# Mutations at the interface of a minibinder with a Photobacterium AIG2-like protein

The target was the gamma-glutamylcyclotransferase AIG2-like domain-containing protein from Photobacterium.

Target sequence: MLNTLFVYGTLAPEQSNAYVLSDLKGSWRKASAIGFIYPNGKGATLGYPAFVPQSEGERVQGLLFTSDELTTHWQRIDDFEGEGYDRVVITVILDDGSEQSAFVYRLSPSEM

Starting 91-residue minibinder: MRLLRILERARRIAERHPEEYRRFFREAKRFFAAVFPRIRDREKILRYGRLAAENYRAAMRRLGWPEELIEEILRNFLDLVELVAEIIERQ

Predicted complex (target, then binder):
């Protein structure tokens, strides 16, 4: 099971929703993913920038969170993100140039 | 009582601004559902509440909501954060 999450917004450390992940033991690395940031994703909340993976996109900077505890918390995190976001697998690029698979919360296609 | 006053203020906001308040309510619900079962430290709850409020303020301003509405919503939200923090501390 994947134990990694690409974070590009408020779930990151010191950001406004950091409490969602802050008690999970894990590590953070700089990472990027190819796609677009839509400036006003309108899911179930007040509308926040949201990622859309796309091979023709640009390099979006973020962090890769690695934690074995994620595997027992995915439902809770999915519930937090809500219906406006889908959890999907993407390829991320790490700070050493290597690539790996990771989950990301992308803007749900129904919100596009 | 504090909870009843908070709920009454929320009701009045929702009557005057039903669409805006429905969107905010979804956000507030996410916050408390994530915080209440997991965070047992009063000071952390207060800190996260203040961070959330500033995030909400920025989002509501971006949506063009009136400043008077924004302040009314956030004052009431932070009152509830304080109440929740006190409830957790007593446990």
């Amino acid at each position: 099971m994947l134990n990694t999450l690409f974070v590009y917004g408020t779930l990151a450390p010191e950001q406004s929703n950091a409490y969602v992940l802050s008690d999970l033991k894990g590590s953070w690395r700089k990472a990027s993913a190819i796609g677009f940031i839509y400036p006003n994703g309108k899911g179930a909340t007040l509308g926040y920038p949201a990622f859309v993976p796309q091979s023709e996109g640009e390099r979006v900077q973020g962090l890769l969170f690695t934690s074995d505890e994620l595997t027992t918390h995915w439902q809770r995190i999915d519930d937090f993100e809500g219906e406006g976001y889908d959890r999907v697998v993407i390829t991320v690029i790490l700070d050493d140039g290597s690539e790996q698979s990771a989950f990301v919360y992308r803007l749900s296609p129904s919100e596009m | 009582m504090r909870l009843l006053r908070i709920l009454e203020r929320a009701r009045r906001i929702a009557e005057r601004h039903p669409e805006e308040y429905r969107r905010f309510f979804r956000e507030a619900k996410r916050f408390f559902a994530a915080v209440f079962p997991r965070i047992r430290d009063r000071e952390k709850i207060l800190r996260y509440g203040r961070l959330a409020a500033e995030n909400y303020r920025a989002a509501m301003r971006r949506l063009g909501w009136p400043e008077e509405l924004i302040e009314e919503i956030l004052r009431n939200f932070l009152d509830l954060v304080e109440l929740v923090a006190e409830i957790i501390e007593r446990q």

All structures and effects described here were computed rather than measured, and rest on how a structure prediction model judged the interface.

## Binder helices 2 and 3

The first design, R26→H/A52→L, ranked far lower than the starting binder. Binder R26, in helix 2, had rested against target A44, while A52, in helix 3, had no stable contact. The mutant could not be placed reliably on the target, leaving it unclear which change was responsible.

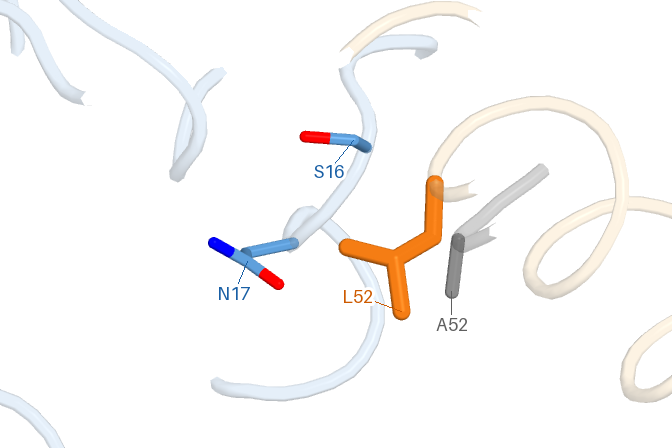
Binder mutation A52→L near target S16 and N17, with the old side chain in gray, the new one in orange and target residues in blue. In every panel, a dashed line is a polar contact in that particular model; the text counts only contacts that most of the models share.

With R23→W/R30→D/F31→A/Y56→L, predicted binding was greatly reduced. Binder R23 had only grazed the target's A44–G47 loop, but R30 had hydrogen-bonded to the backbone of target F80, and F31 and Y56 had packed against target Y19 and L46, respectively. No dependable complex emerged, possibly because a hydrogen-bond donor and two aromatic rings were removed together.

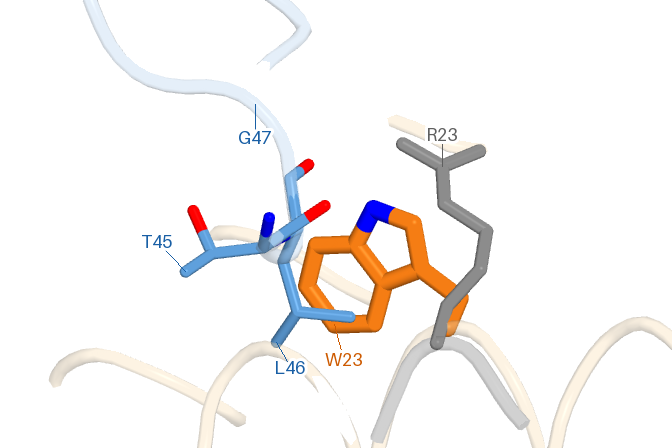
R23→W overlaid on the earlier design's pose, beside target T45, L46 and G47.

A52→L alone also underperformed the starting binder by a wide margin in silico. This mutation was therefore enough to leave the binding mode unresolved. Alanine had no lasting target contact to lose, which suggested that the larger leucine did not fit its surroundings in this sequence.

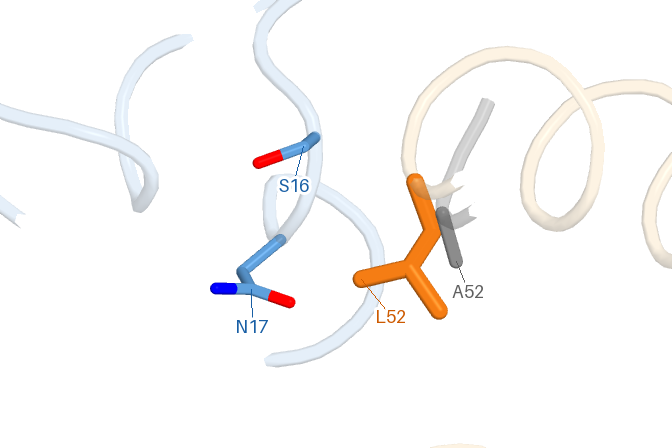
A52→L with target S16 and N17.

A34→H/N55→G improved predicted binding and became the running best. In binder helix 2, A34 had touched target Y19 and F80. Histidine, a ring with polar nitrogens, instead lay against target Y19, V20 and R76 and hydrogen-bonded to R76. In helix 3, glycine gave up the hydrogen bond from N55 to target Y48 and only brushed target S16, while binder Y48 gained packing against target S22. The histidine contacts offered a plausible explanation, but neither mutation was tested alone.

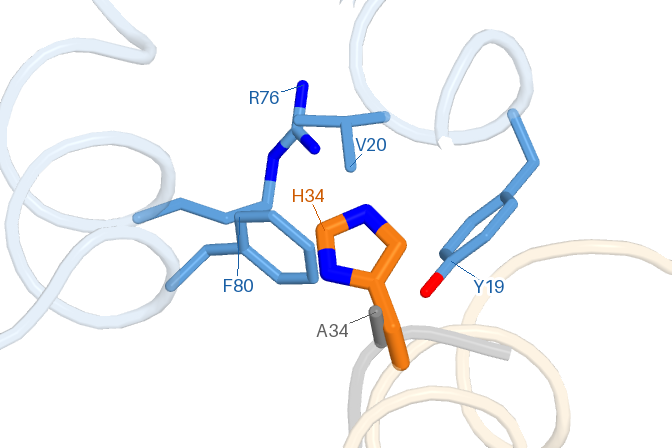
A34→H among target Y19, V20, R76 and F80.

## Contacts around target Y19, R76 and the neighboring loops

The R23→I/F31→P design ranked far below the running best. Both positions lay in binder helix 2, where R23 had hydrogen-bonded to the backbone of target T45 and touched target L46, and F31 had met target Y19. Isoleucine cannot form a side-chain hydrogen bond and proline tends to distort helices, so either could explain why no clear binding mode was found.

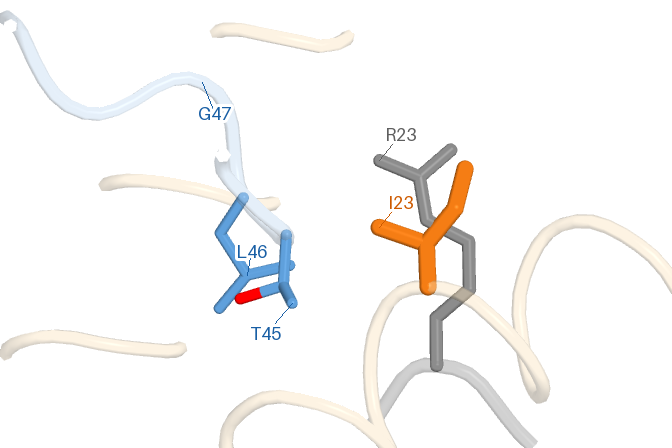
R23→I beside target T45, L46 and G47.

In helix 3, L51→R/G55→H sharply reduced predicted binding. Binder L51 had leaned on target E14, and G55 had sat at the margin of target S16. Although arginine could in principle pair with E14, the model settled on no reliable complex. Crowding from a ring placed where glycine had left space was one possible cause.

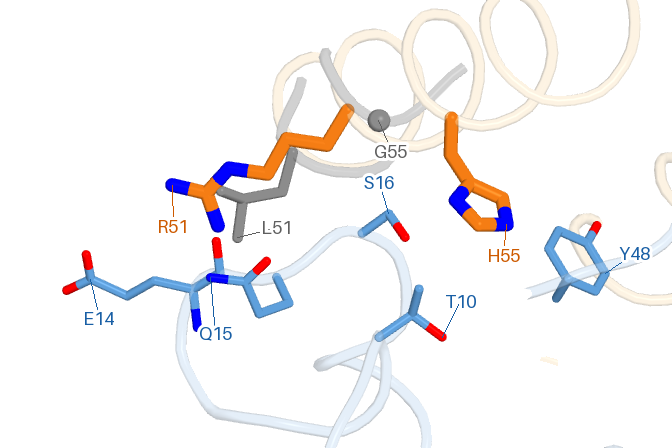
L51→R/G55→H with target T10, E14, Q15, S16 and Y48.

R38→A, in the binder loop after helix 2, ranked lower. The arginine had formed a salt bridge with target D23 and packed against target R76 despite their like charges, whereas alanine scarcely reached D23. The effect spread to other positions: binder H34 lost its packing and hydrogen bond with target R76 while gaining a bond to the backbone of target Y19, and binder Y48 lost its hydrogen bond to target S22. The long side chain may thus have supported neighboring contacts as well as making its own.

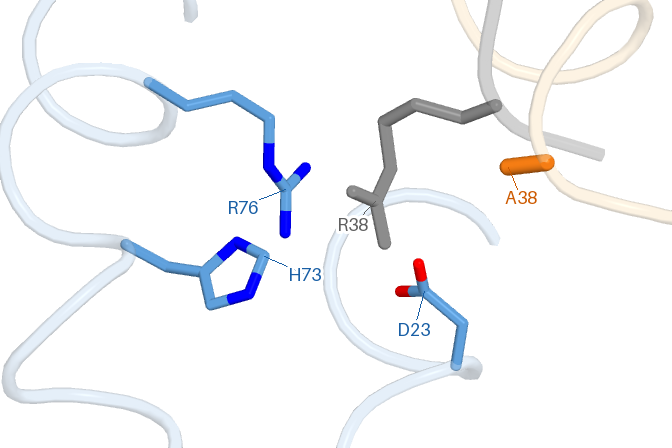
R38→A near target D23, H73 and R76.

E27→R/L63→N underperformed the running best in silico. Binder E27, in helix 2, had hydrogen-bonded to target T45 and packed against target T45, L46 and Y48; arginine kept only the Y48 contact. In helix 3, the polar N63 hardly met target L46, which leucine had helped cover. Binder Y56 and A59 also lost contact with L46, and R23 lost its bond to target T45, although R62 reached target N40. A looser hold on the hydrophobic L46 and its loop probably accounted for the decline.

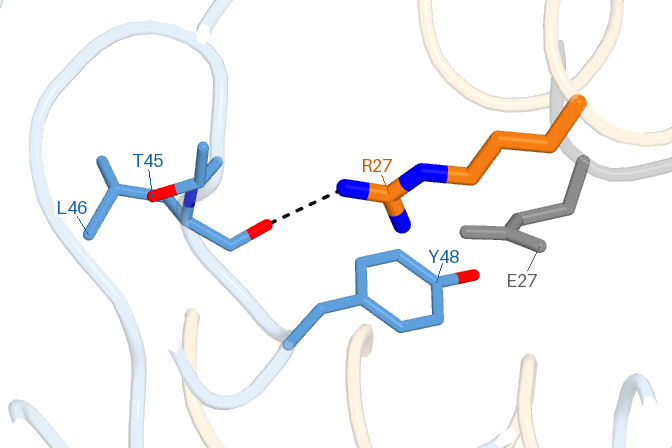
E27→R facing target T45, L46 and Y48.

For R26→L/H34→D/L51→H/W65→Q, predicted binding was much reduced, and the binder's placement was uncertain. Binder R26, L51 and W65 had contacted target T45, E14 and L46, respectively. Aspartate at position 34 might have complemented target R76 in charge, but it lacked the ring that had lain against target Y19 and V20. Glutamine likewise removed a large nonpolar surface from the binder loop beside target L46. These effects could not be separated.

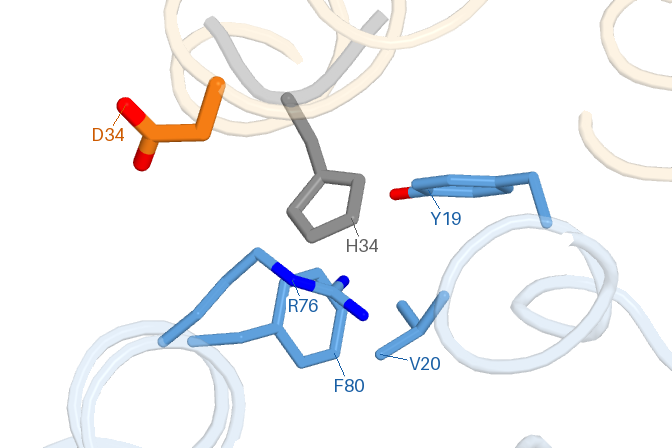
H34→D overlaid on the earlier design's pose, with target Y19, V20, R76 and F80.

## The target loops around L46 and S16

The single mutation E27→D ranked higher and was carried forward with A34→H/N55→G. Shorter by one methylene but equally charged, the aspartate still packed against target L46 and Y48, and it hydrogen-bonded to target Y48 instead of T45. The shorter reach apparently suited the carboxylate to that tyrosine. The salt bridge between binder R38 and target D23 disappeared, so that pairing was not required for a favorable prediction.

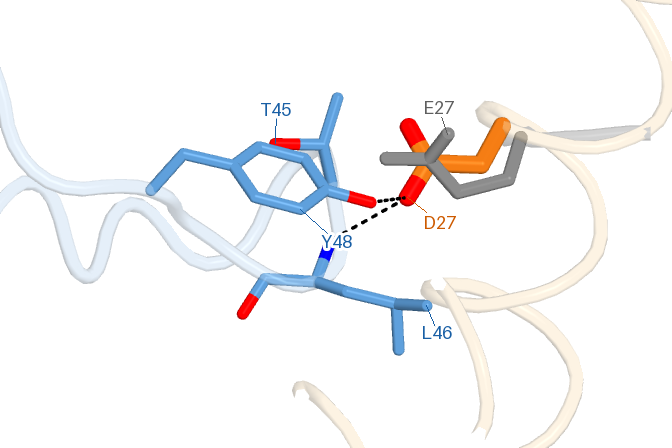
E27→D with target T45, L46 and Y48.

D27→Q/F31→M/A52→L/A59→S fell far behind the new running best in silico. The design removed the charge from the binder residue bonded to target Y48 and the aromatic ring from the one against target Y19. It also added bulk near target S16 and put a hydroxyl where binder A59 had met target L46 and Y48. With no trustworthy model of the complex, the loss could not be assigned to any one change.

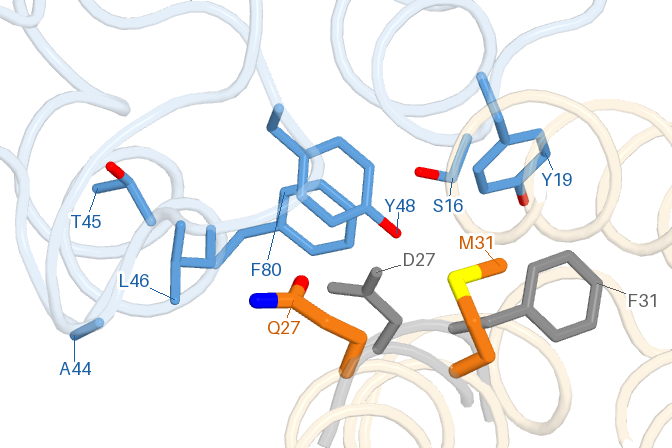
D27→Q/F31→M with target residues including Y19, L46, Y48 and F80.

When R26→H/A52→L was introduced into the running best, predicted binding was essentially unchanged, and the pair was not retained. Binder residue 26 shifted from target A44 to T45, and L52 packed against target S16 and Y19, where alanine had only skimmed S16. Binder H34 gained a bond to the backbone of target Y19 but stopped packing against target R76. Binder Y48 lost its bond to target S22, and binder M60 drew away from target L46. The same pair had been very damaging in the starting sequence, so its effect depended on the mutations acquired since. One possibility was that G55, a helical turn away, had made room for the leucine.

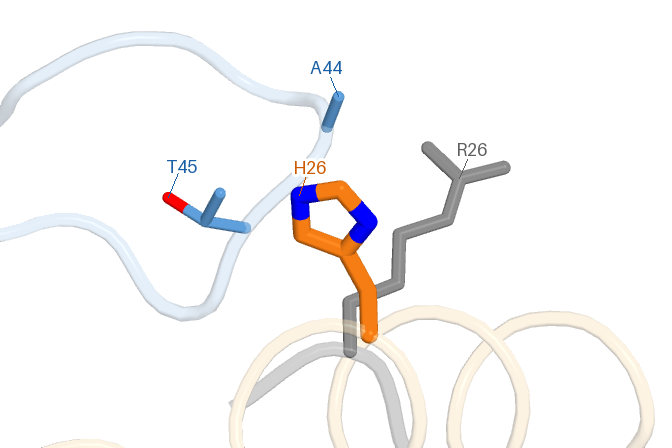
R26→H beside target A44 and T45.

R47→H/A52→L/E54→R/Y56→M, all in binder helix 3, outperformed the running best in silico and replaced it. H47 exchanged a salt bridge to target E14 for a hydrogen bond, and R54 put a positive charge in place of a negative one at the fringe of the same glutamate. L52 settled against target S16, and the flexible M56 preserved nonpolar contact with target L46. In helix 2, binder F31 and H34 gained hydrogen bonds with target Y19, and R26 moved from target A44 to T45. The packing of H34 against target R76 and the bond from binder Y48 to target S22 were lost. A closer fit around target S16 and Y19 may have outweighed those losses, though no single mutation could be credited.

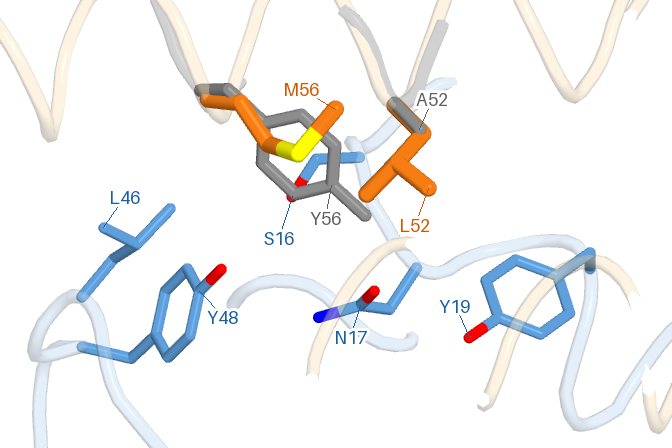
A52→L/Y56→M with target S16, N17, Y19, L46 and Y48.

## The face and edges of binder helix 2

Predicted binding was strongly reduced by D27→E/F31→L/R62→E/L63→A, which gave no well-defined complex. Binder D27 had bonded to target Y48 and F31 had rested on target Y19. In helix 3, R62 had hydrogen-bonded to target N40 and the G47 backbone, and L63 had flanked target L46. Glutamate cannot replace arginine as a donor, and the smaller side chains at 31 and 63 offered less surface, so several contacts probably suffered at once.

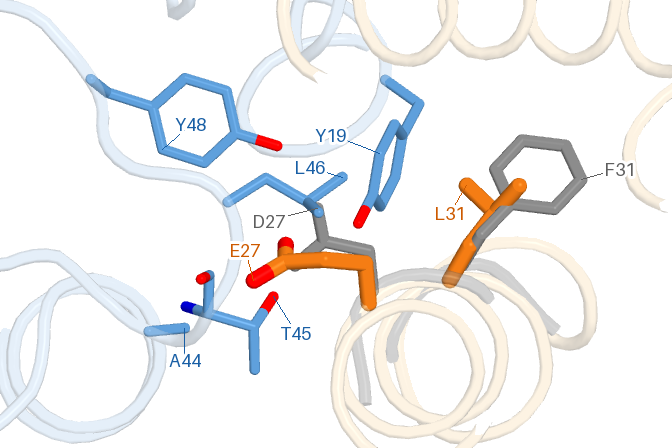
D27→E/F31→L overlaid on the earlier design's pose, with target Y19, A44, T45, L46 and Y48.

A33→R ranked about level with the running best and was not kept. Neither side chain at this helix 2 position made a persistent target contact, which was consistent with its tolerance of a large, charged replacement. Binder R23 stopped packing against target T45 at no evident cost.

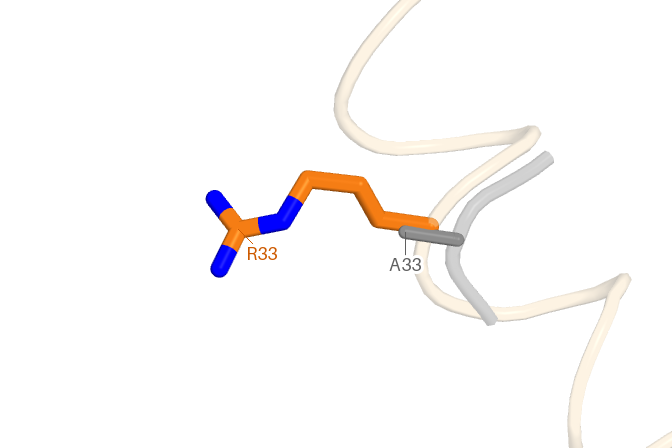
A33→R on the binder, with no target residue close enough to be drawn.

The D27→M/H34→W/Y48→W/L51→S design ranked far lower, and its position on the target was unresolved. Methionine could not reproduce the bond from binder D27 to target Y48, and serine offered little of the surface that L51 had presented to target E14. The tryptophans may also have been too large for the target's A18–S22 stretch, against which binder H34 and Y48 had both packed.

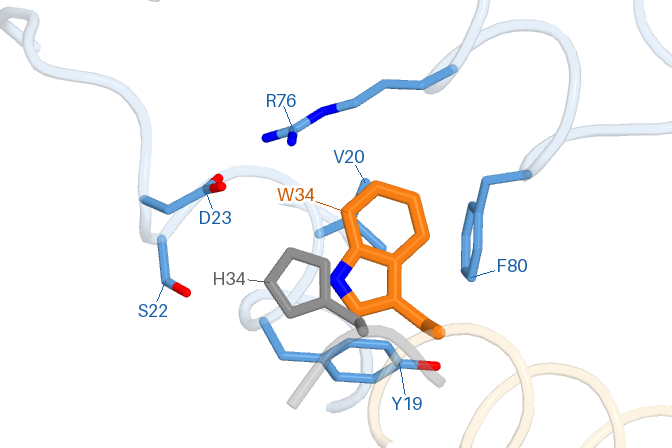
H34→W among target Y19, V20, S22, D23, R76 and F80.

E20→S/R26→H left predicted binding about the same, and the running best stood. Binder position 20 had no regular target contact before or after, and H26 lost the contact that arginine had made with target T45. Binder R23 also ceased to pack against T45, as did D27 and M56 against target L46. The contacts did not explain why these losses mattered so little.

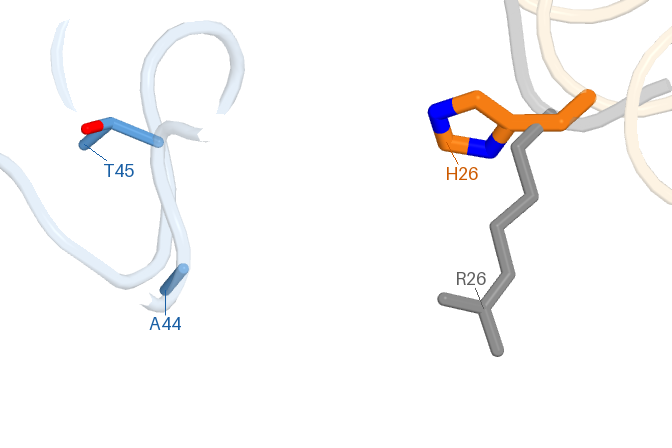
R26→H near target A44 and T45.

## The complete interface

The best design overall carried E27→D/A34→H/R47→H/A52→L/E54→R/N55→G/Y56→M. It ranked far higher than the starting binder, and its interface was predicted with confidence.

Final sequence: MRLLRILERARRIAERHPEEYRRFFRDAKRFFAHVFPRIRDREKILHYGRLLARGMRAAMRRLGWPEELIEEILRNFLDLVELVAEIIERQ

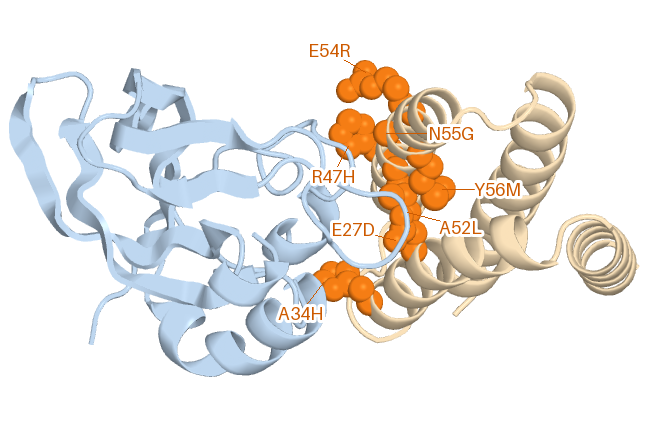
The whole final complex, with the target in pale blue, the binder in pale orange and the side chains that differ from the start as orange spheres.

The predictions favored a binder that engaged two regions of the target. Around target Y19, they favored rings: binder F31 and Y48 for packing, and H34, which also hydrogen-bonded to target R76. Binder R30 extended this patch to target F80, and arginine was preferred to alanine at position 38. At the target's T45–Y48 loop, they favored nonpolar side chains around L46, supplied by binder M56, M60, L63 and W65. Polar residues bordered that cluster, with the short acidic D27 bonded to target Y48, and binder R23 and R62 bonded to the loop's backbone. The preferences at positions 27 and 38 rested on single mutations, while the rest were inferred from contacts and combined changes.

Facing target E14 and S16, the favored binder combination was H47, L51, L52 and G55, although leucine at 52 was tolerated only after other positions had changed. Binder positions 20, 26 and 33 accepted the substitutions tried in the final sequence with little predicted effect. The predictions disfavored designs that replaced F31, put aspartate or tryptophan at 34, removed the acid at 27, or placed small or polar side chains in the cluster around target L46, though each of those changes was tested only alongside others.